# Nanobody mutations against a PepSY domain-containing protein from Naasia

Target sequence: MIQLGTRWAYGATPPSRLTEDVVGIIRDVEVLALEEGGEGDADPRESMWTLTWLEGRPHATLEFITSTGVQYTVTVNSVTGAAEVLVTDDQAESDGWDD

Starting nanobody, numbered sequentially along the chain: DVQLVESGGGLVQAGGSLRVSCAASGRTIDDYVVGWFRQAPGKEREFVAAIVGSSGIMYYADSVKGRFTISRDSAKNTVYLQMNSLKPEDTAVYYCAAKDESKGRGPLRREKVDYWGQGTQVTVSS

The two are predicted to dock like this:
Amino acid sequence: MIQLGTRWAYGATPPSRLTEDVVGIIRDVEVLALEEGGEGDADPRESMWTLTWLEGRPHATLEFITSTGVQYTVTVNSVTGAAEVLVTDDQAESDGWDD
Amino acid sequence: DVQLVESGGGLVQAGGSLRVSCAASGRTIDDYVVGWFRQAPGKEREFVAAIVGSSGIMYYADSVKGRFTISRDSAKNTVYLQMNSLKPEDTAVYYCAAKDESKGRGPLRREKVDYWGQGTQVTVSS
Repeated sequence: MIQLGTRWAYGATPPSRLTEDVVGIIRDVEVLALEEGGEGDADPRESMWTLTWLEGRPHATLEFITSTGVQYTVTVNSVTGAAEVLVTDDQAESDGWDD
Repeated sequence: DVQLVESGGGLVQAGGSLRVSCAASGRTIDDYVVGWFRQAPGKEREFVAAIVGSSGIMYYADSVKGRFTISRDSAKNTVYLQMNSLKPEDTAVYYCAAKDESKGRGPLRREKVDYWGQGTQVTVSS
């Protein structure tokens, strides 16, 4: 249940209060999540976004954990105001060396 | 080939600030996801922040939210990490890392990194 904000479906128009920069990043995150997929072939296109406002700043979280254990939150930098993405990672060992 | 050279590490007191730089050569950073990992003694290397060269999308690990800012200067082919409100637990070797955007525009994964720098030590004293 959304307590502090608005929810909308993956791919749907984000809330109008969000700036064009934030909306653009939301679209980019949708592409990234689709490319990564979820555990067990979970499809991010069935997911929802949740928007909350903390100290006047938006926090839009995609309710989807990627196959690599990552969840994305789109927000703005408290100093610069620029849109940015927070990455929550539950799997420290999955960050092993590639080479 | 891309070469990455970090600079700006050092010793700083808790609560202080430090800026580390990653100068790239060989290729423009505009074609790469470039960012930072760090490794504290006895711990796994962890993602800190990254910036997508083509779009400027910035990624941050939750542990550095609101304290660290990644940025770039395409003219100098350099990526910066501004570290504020430093804590002793931020003590680590900070590595610059890059991957070709053709491998995806997501945050850097250790297994997907194409190029690593040598690392620069950041020590935060209590």

Every structure and binding outcome here was computed, and none was measured.

## Mutant 1: Pro107→Glu and Arg109→Pro

Both mutations were in the nanobody's CDR3. Pro107 rested on the target's Tyr72 and Val87, while Arg109 hydrogen-bonded to target Thr68, lay against Val70 and formed a salt bridge with Asp89. The mutant ranked worse, so the starting design remained the running best. No reliable binding pose emerged. Putting a carboxylate on a hydrophobic patch and removing a salt bridge could each have contributed.

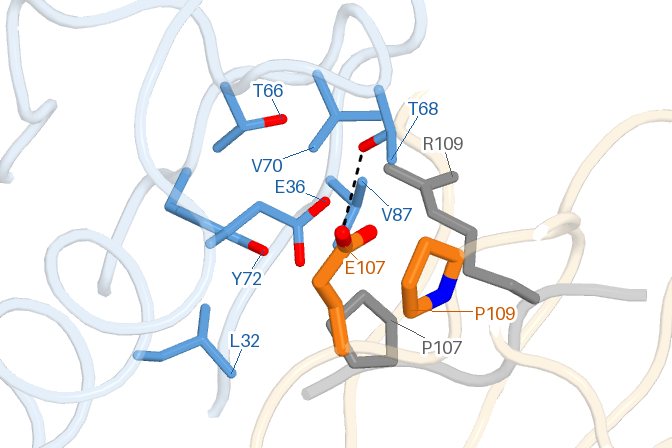
Pro107→Glu and Arg109→Pro near target Thr68, Val70, Tyr72 and Val87, with old side chains in gray, new ones in orange and target residues in blue. Throughout, dashed lines are the polar contacts of just the one model drawn; some don't hold up in repeat predictions, and the text doesn't count them.

## Mutant 2: Gly104→Tyr

Gly104, in CDR3, had no lasting contact with the target. Computed binding went up with tyrosine, and this became the running best. The new residue packed against Leu32 and hydrogen-bonded to Glu36, both on a target helix. The pose shifted too, and the nanobody's framework Phe47 gained contact with target Val87. Tyrosine probably suited this spot because its ring can cover a leucine while it also donates a hydrogen bond.

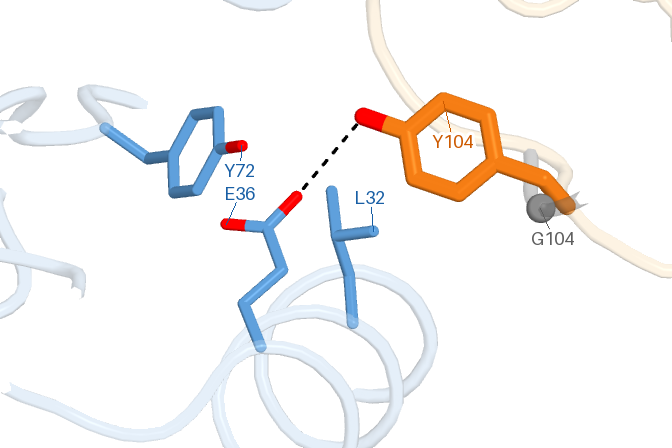
Gly104→Tyr with target Leu32, Glu36 and Tyr72.

## Mutant 3: Tyr59→Phe and Tyr104→Leu

Tyr59, in CDR2, sat against target Leu32, Val85 and Val87, and Tyr104 engaged Leu32 and Glu36. The calculation disfavored this pair, and it was dropped. In a shifted pose, Phe59 kept its predecessor's contacts and added target Tyr72, while the nanobody's Arg109 hydrogen-bonded to the Thr68 backbone. Leu104 touched only target Glu35. Losing Tyr104's interactions seems the likelier cause, though the missing hydroxyl at 59 may also have mattered.

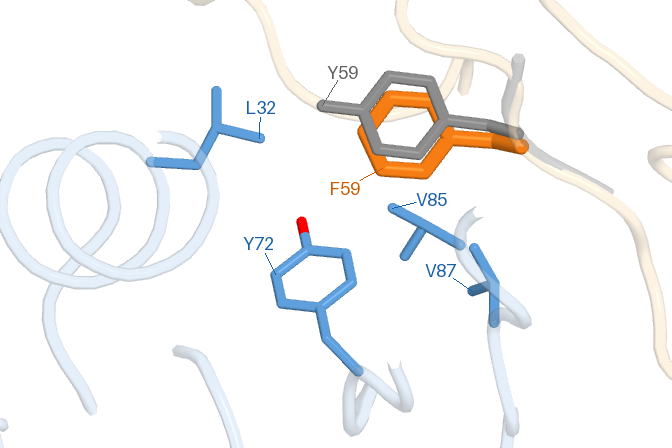
Tyr59→Phe among target Leu32, Tyr72, Val85 and Val87.

## Mutant 4: Met58→Ser and Pro107→Met

Met58, in CDR2, made a backbone-to-backbone hydrogen bond with Val85 on a target strand, and Pro107 lay on target Tyr72 and Val87. The mutant ranked far worse and was discarded. The complex could not be modelled with confidence, leaving no contacts to show which mutation was responsible.

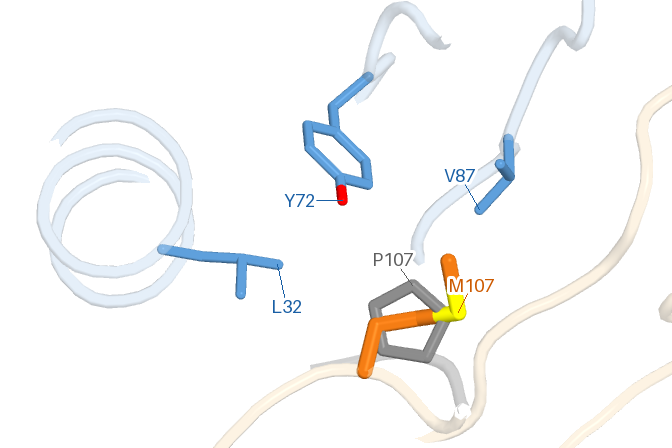
Pro107→Met near target Leu32, Tyr72 and Val87.

## Mutant 5: Val113→Ile

Val113, late in CDR3, made no consistent contact with the target. Adding one carbon here was predicted to be harmful, so valine stayed. Isoleucine did not reach the target either. The contacts offer no explanation, although an effect on the loop's own packing is possible.

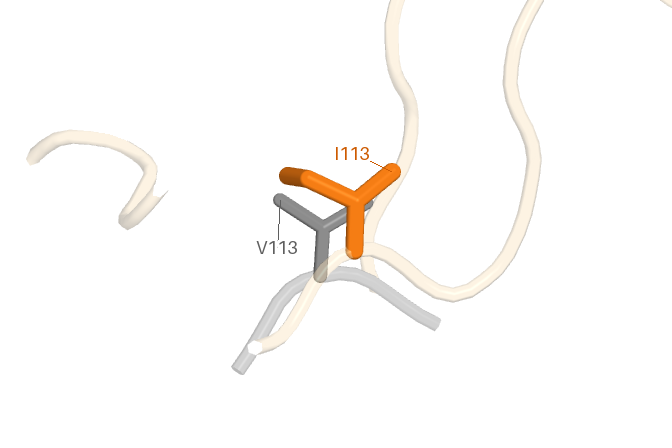
Val113→Ile, with no target residue close enough to draw.

## Mutant 6: Ile57→Thr and Arg109→His

Ile57, in CDR2, leaned on Ile25 and Asp28 in the target's helical region, and Arg109 by now only packed against Thr68 in a target loop. The calculation favored the pair, making it the running best. Thr57 kept Ile25 but no longer touched Asp28, and His109 had no stable contact. Withdrawing a hydrophobic group from beside a carboxylate may have helped, but the two mutations were not tested separately.

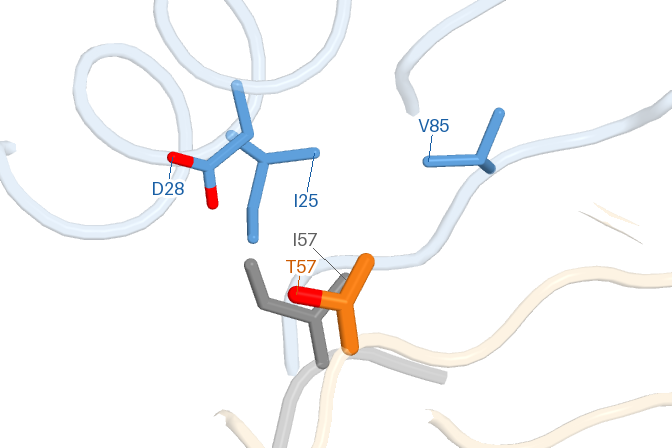
Ile57→Thr with target Ile25, Asp28 and Val85.

## Mutant 7: Met58→Gly and Arg105→Lys

Met58 was still bonded through its backbone to target Val85, while Arg105 in CDR3 only grazed target Leu32. Computed binding went up, and both mutations were carried forward. Gly58 preserved the backbone bond, so that interaction did not need the methionine side chain. Lys105 found no regular partner. With no new contact to account for the gain, one guess is that glycine let the backbone settle more easily against the target strand.

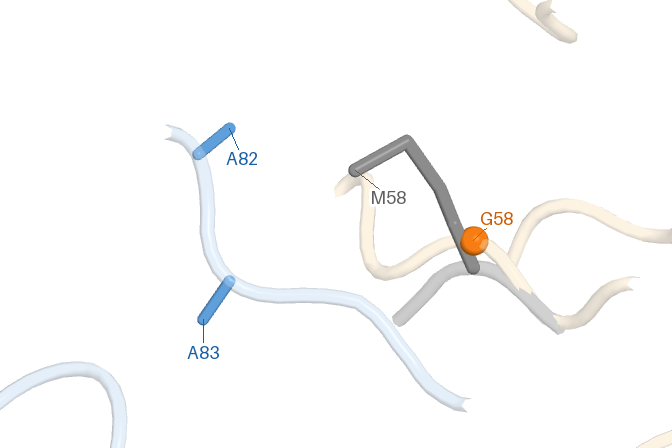
Met58→Gly near target Ala82 and Ala83.

## Mutant 8: Tyr59→Trp and Pro107→Tyr

Tyr59 touched target Leu32, Tyr72, Val85 and Val87, sharing Tyr72 and Val87 with Pro107. With larger side chains at both positions the design ranked worse, and neither was kept. Trp59 gained target Val29 but lost Val87, while Tyr107 added Val70 to the proline's contacts. Two bulky rings may have crowded the same patch, so that touching more of the target did not mean fitting it better.

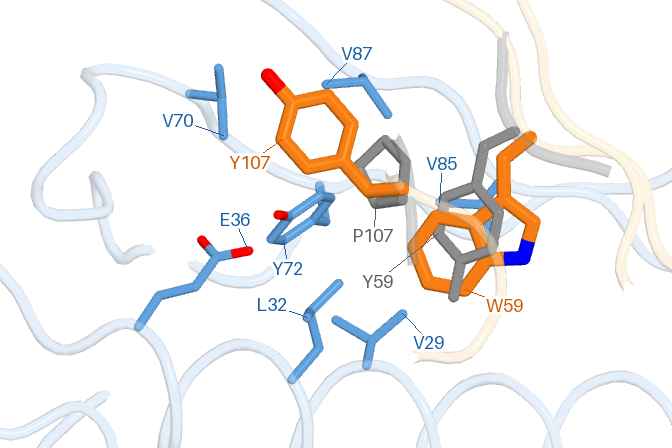
Tyr59→Trp and Pro107→Tyr with target Val29, Leu32, Val70, Tyr72, Val85 and Val87.

## Mutant 9: Tyr32→Phe

The nanobody's Tyr32, in CDR1, had no persistent contact with the target. Removing its hydroxyl was predicted to be harmless but brought no clear gain, so the running best was unchanged. Phe32 also stayed off the interface, which probably explains the indifference.

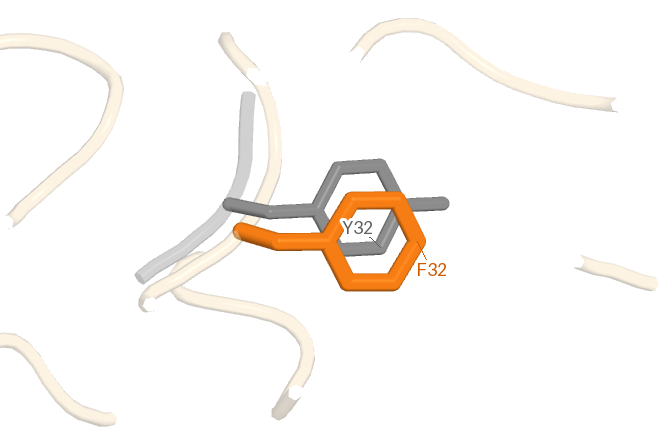
Tyr32→Phe, with no target residue within drawing range.

## Mutant 10: Thr57→Ile and His109→Arg

These mutations restored two starting residues. Thr57 touched target Ile25, and in the running best His109 now hydrogen-bonded to target Glu36 and rested on Thr68. Computed binding went down, so threonine and histidine stayed. Ile57 met Asp28 again alongside Ile25, and Arg109 kept Thr68 without the bond to Glu36. This agreed with mutant 6 and suggested a role for histidine's hydrogen bond, though the positions again changed together.

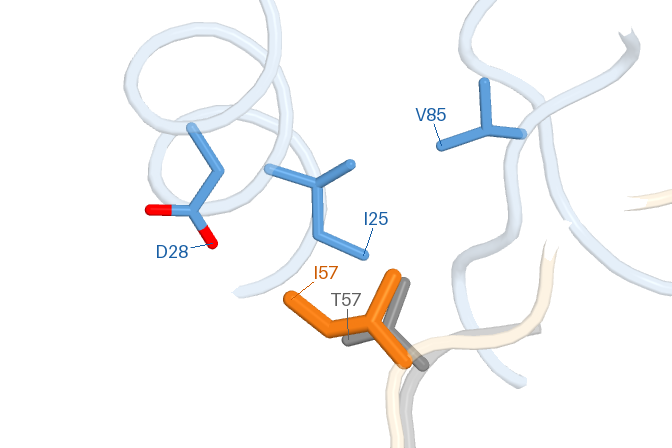
Thr57→Ile beside target Ile25, Asp28 and Val85.

## Mutant 11: Pro107→Ser

Pro107 was still seated on target Tyr72 and Val87. Serine was disfavored by the calculation and was not retained. It merely brushed target Leu32 and Tyr72, and the nanobody's Tyr59 lost its contact with Leu32. A small polar side chain probably covered this hydrophobic surface too poorly, with knock-on effects on nearby packing.

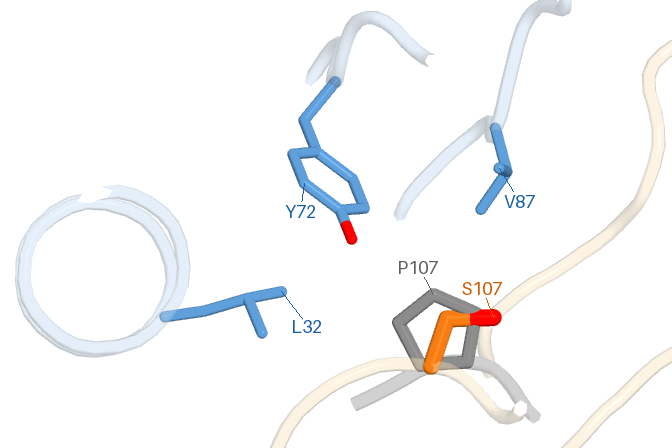
Pro107→Ser near target Leu32, Tyr72 and Val87.

## Mutant 12: Thr57→Ile and Tyr104→Gly

Thr57 lay against target Ile25, while Tyr104 covered Leu32 and hydrogen-bonded to Glu36. Reverting both was predicted to be very harmful, and the running best stood. No trustworthy pose remained. Since Ile57 had been compatible with a defined pose in mutant 10, losing Tyr104's hold on the helix was probably the larger problem.

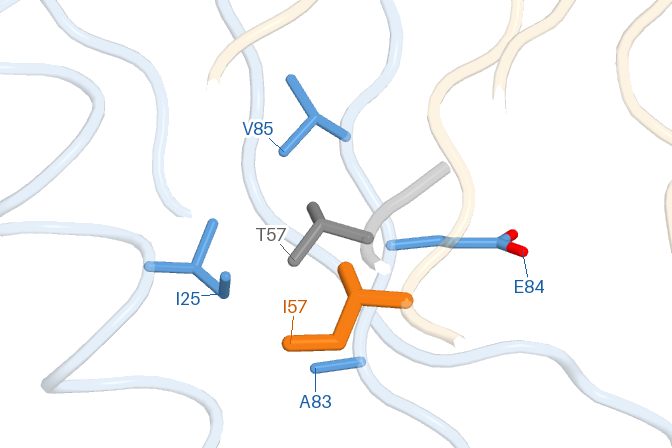
Thr57→Ile with target Ile25, Ala83, Glu84 and Val85.

## Mutant 13: Lys99→Gln and Pro107→Met

Lys99, at the start of CDR3, had no regular target partner, whereas Pro107 contacted target Tyr72 and Val87. This mutant ranked better and became the running best. Gln99 stayed out of contact. Met107 packed on Tyr72 and made a backbone hydrogen bond to target Glu36, plausibly using the amide hydrogen that proline lacks.

Other nanobody contacts were rearranged: Val52 gained target Leu32 and Lys105 gained Glu35, while Tyr104 lost both its Leu32 packing and its Glu36 bond. Methionine cannot take sole credit, as Gln99 may have influenced the loop. Its appearance in mutant 4 suggests that its effect depended on the surrounding sequence, or that Ser58 was the trouble there.

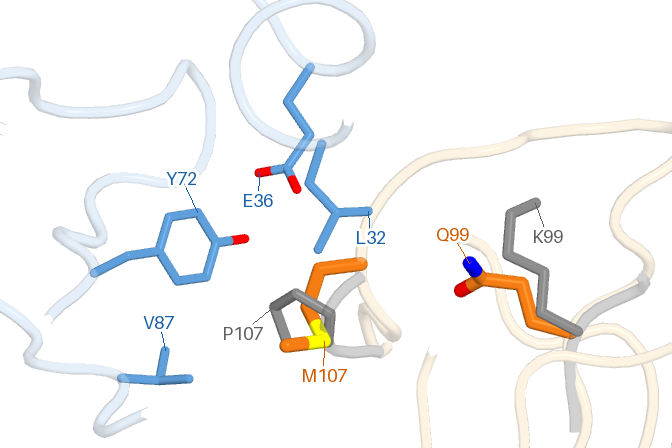
Pro107→Met and Lys99→Gln with target Leu32, Glu36, Tyr72 and Val87, the old binder laid onto the new pose.

## Mutant 14: Tyr59→Thr and Lys105→Arg

Tyr59 spanned the target's helical Leu32 and its strand residues Tyr72, Val85 and Val87, while Lys105 lay against Glu35. Computed binding went down sharply, and the pair was rejected. No dependable pose was found. Arginine had occupied 105 in earlier running bests, so suspicion falls mainly on threonine being too short to replace the ring.

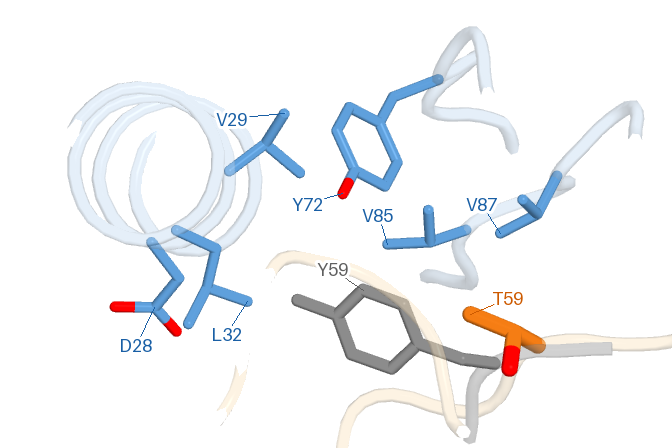
Tyr59→Thr facing target Leu32, Tyr72, Val85 and Val87.

## Mutant 15: Tyr59→Val and Tyr104→Asp

Tyr59 bridged the same helix and strand residues, whereas Tyr104 now only skimmed target Glu36. The calculation strongly disfavored the mutant, which was set aside. Val59 reached only target Val85, and Asp104 made no lasting contact, although the nanobody's Gly106 gained a backbone hydrogen bond to Glu35. Hydrophobicity without reach was apparently insufficient at 59, and aspartate may also have been repelled by the acidic helix.

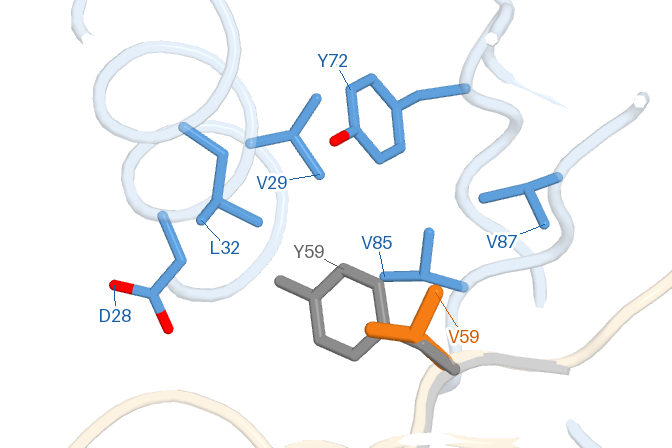
Tyr59→Val with target Leu32, Tyr72, Val85 and Val87.

## Mutant 16: Tyr59→Asn and Gly106→Arg

Tyr59 covered its hydrophobic patch, and Gly106 in CDR3 lightly touched target Leu32, Glu35 and Glu36. The mutant ranked far worse and was not carried forward. Its pose was too uncertain to interpret. Arginine might seem a match for the glutamates, but any attraction was presumably outweighed by losing the ring at 59 or by crowding at 106.

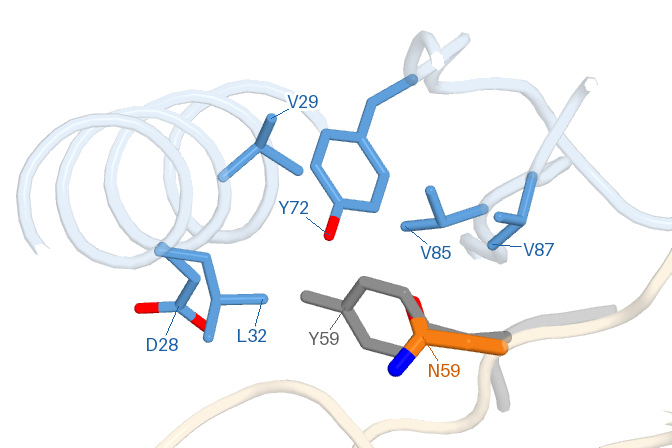
Tyr59→Asn near target Leu32, Tyr72, Val85 and Val87, the mutant laid onto the earlier design's pose.

## Mutant 17: Tyr59→Asn and Gly106→Pro

Here asparagine replaced Tyr59 on the hydrophobic patch while proline replaced Gly106 at the edge of the target helix. The combination was predicted to be severely harmful, leaving the running best in place. Again there was no credible pose. The shared Asn59 could explain both this result and mutant 16, although proline may also have strained CDR3.

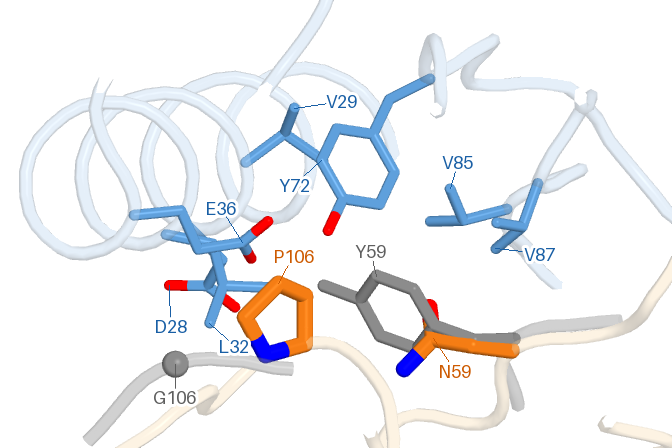
Tyr59→Asn and Gly106→Pro near target Leu32, Glu36, Tyr72, Val85 and Val87, the mutant laid onto the earlier design's pose.

## Mutant 18: Tyr59→Gln and Gly106→Asn

Amide side chains replaced Tyr59, with its broad packing, and Gly106, with its faint helix contacts. Computed binding went down steeply, and neither was adopted. The nanobody could not be placed reliably on the target. Glutamine is longer than asparagine but probably still too polar for this patch, though the loss of Gly106 again confounded the comparison.

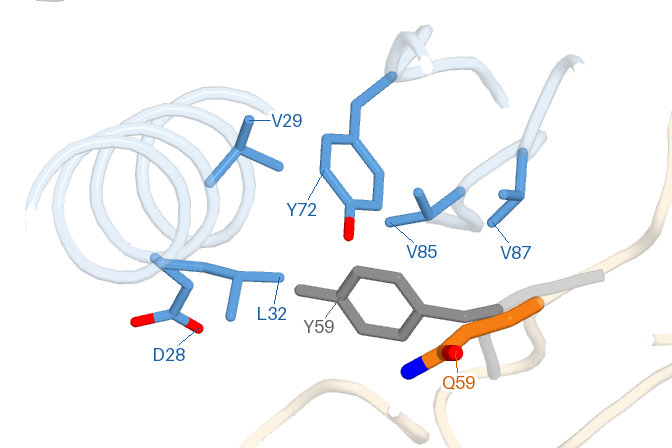
Tyr59→Gln opposite target Leu32, Tyr72, Val85 and Val87.

## Mutant 19: Gly58→Ala

Gly58 hydrogen-bonded to target Val85, backbone to backbone. Adding a methyl group was strongly disfavored by the calculation, so glycine stayed. Ala58 kept the bond, but the nanobody's Val52 lost target Leu32, and Tyr104 replaced Lys105 against Glu35. Glycine may permit a backbone shape that supports this design's helix contacts. Simple lack of room is a poor explanation, because earlier running bests accommodated methionine here.

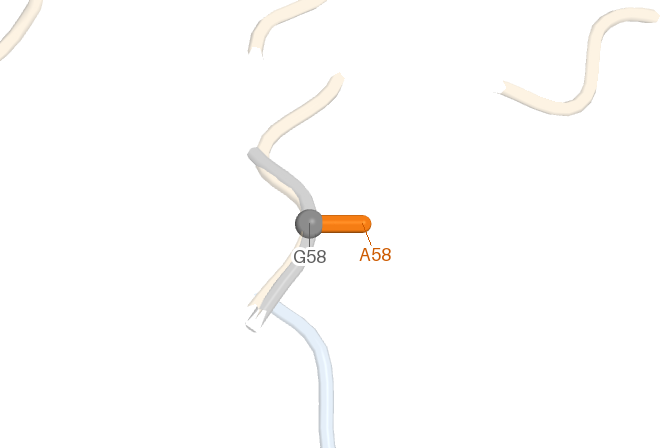
Gly58→Ala, with no target residue near enough to be shown.

## The best design and what the target wants

Mutant 13 was the best overall, ranking far better than the start with a confidently predicted interface. It carried Ile57→Thr, Met58→Gly, Lys99→Gln, Gly104→Tyr, Arg105→Lys, Pro107→Met and Arg109→His.

Its sequence: DVQLVESGGGLVQAGGSLRVSCAASGRTIDDYVVGWFRQAPGKEREFVAAIVGSSGTGYYADSVKGRFTISRDSAKNTVYLQMNSLKPEDTAVYYCAAQDESKYKGMLHREKVDYWGQGTQVTVSS

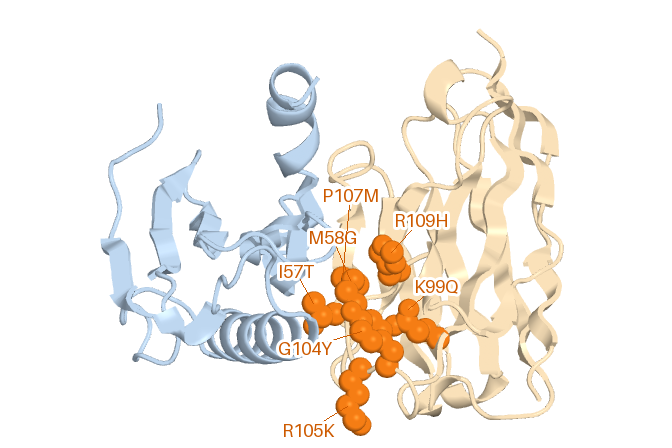
The whole final complex, with the target in pale blue, the binder in pale orange and side chains that differ from the start as orange spheres.

The predictions favor a nanobody that pairs its backbone with the target's strand, Gly58 bonding to Val85 and Tyr60 to Val85 and Val87. Framework side chains support this, with Phe47 on target Val87, Tyr60 on Glu84 and Lys65 on Leu86. Beside the strand, the predictions favor tyrosine at 59, spanning target Leu32, Tyr72, Val85 and Val87. It was never mutated alone, but every mutant with a non-aromatic replacement ranked far worse, while those with phenylalanine or tryptophan lost less.

Along the target's helical face, the favored arrangement has Thr57 on Ile25, Val52 on Leu32 and Lys105 on Glu35. Position 107 appears to need a nonpolar side chain for target Tyr72, with methionine also offering a backbone bond to Glu36, and His109 sits against Thr68. Tyrosine at 104 helped when introduced, although its direct contacts later faded.

The predictions argue against small or polar residues at 59, serine at 107, alanine at 58 and isoleucine at 113. With less certainty, they also discourage enlarging 59 and 107 together, replacing Gly106, or putting acidic side chains in the part of CDR3 that faces the target.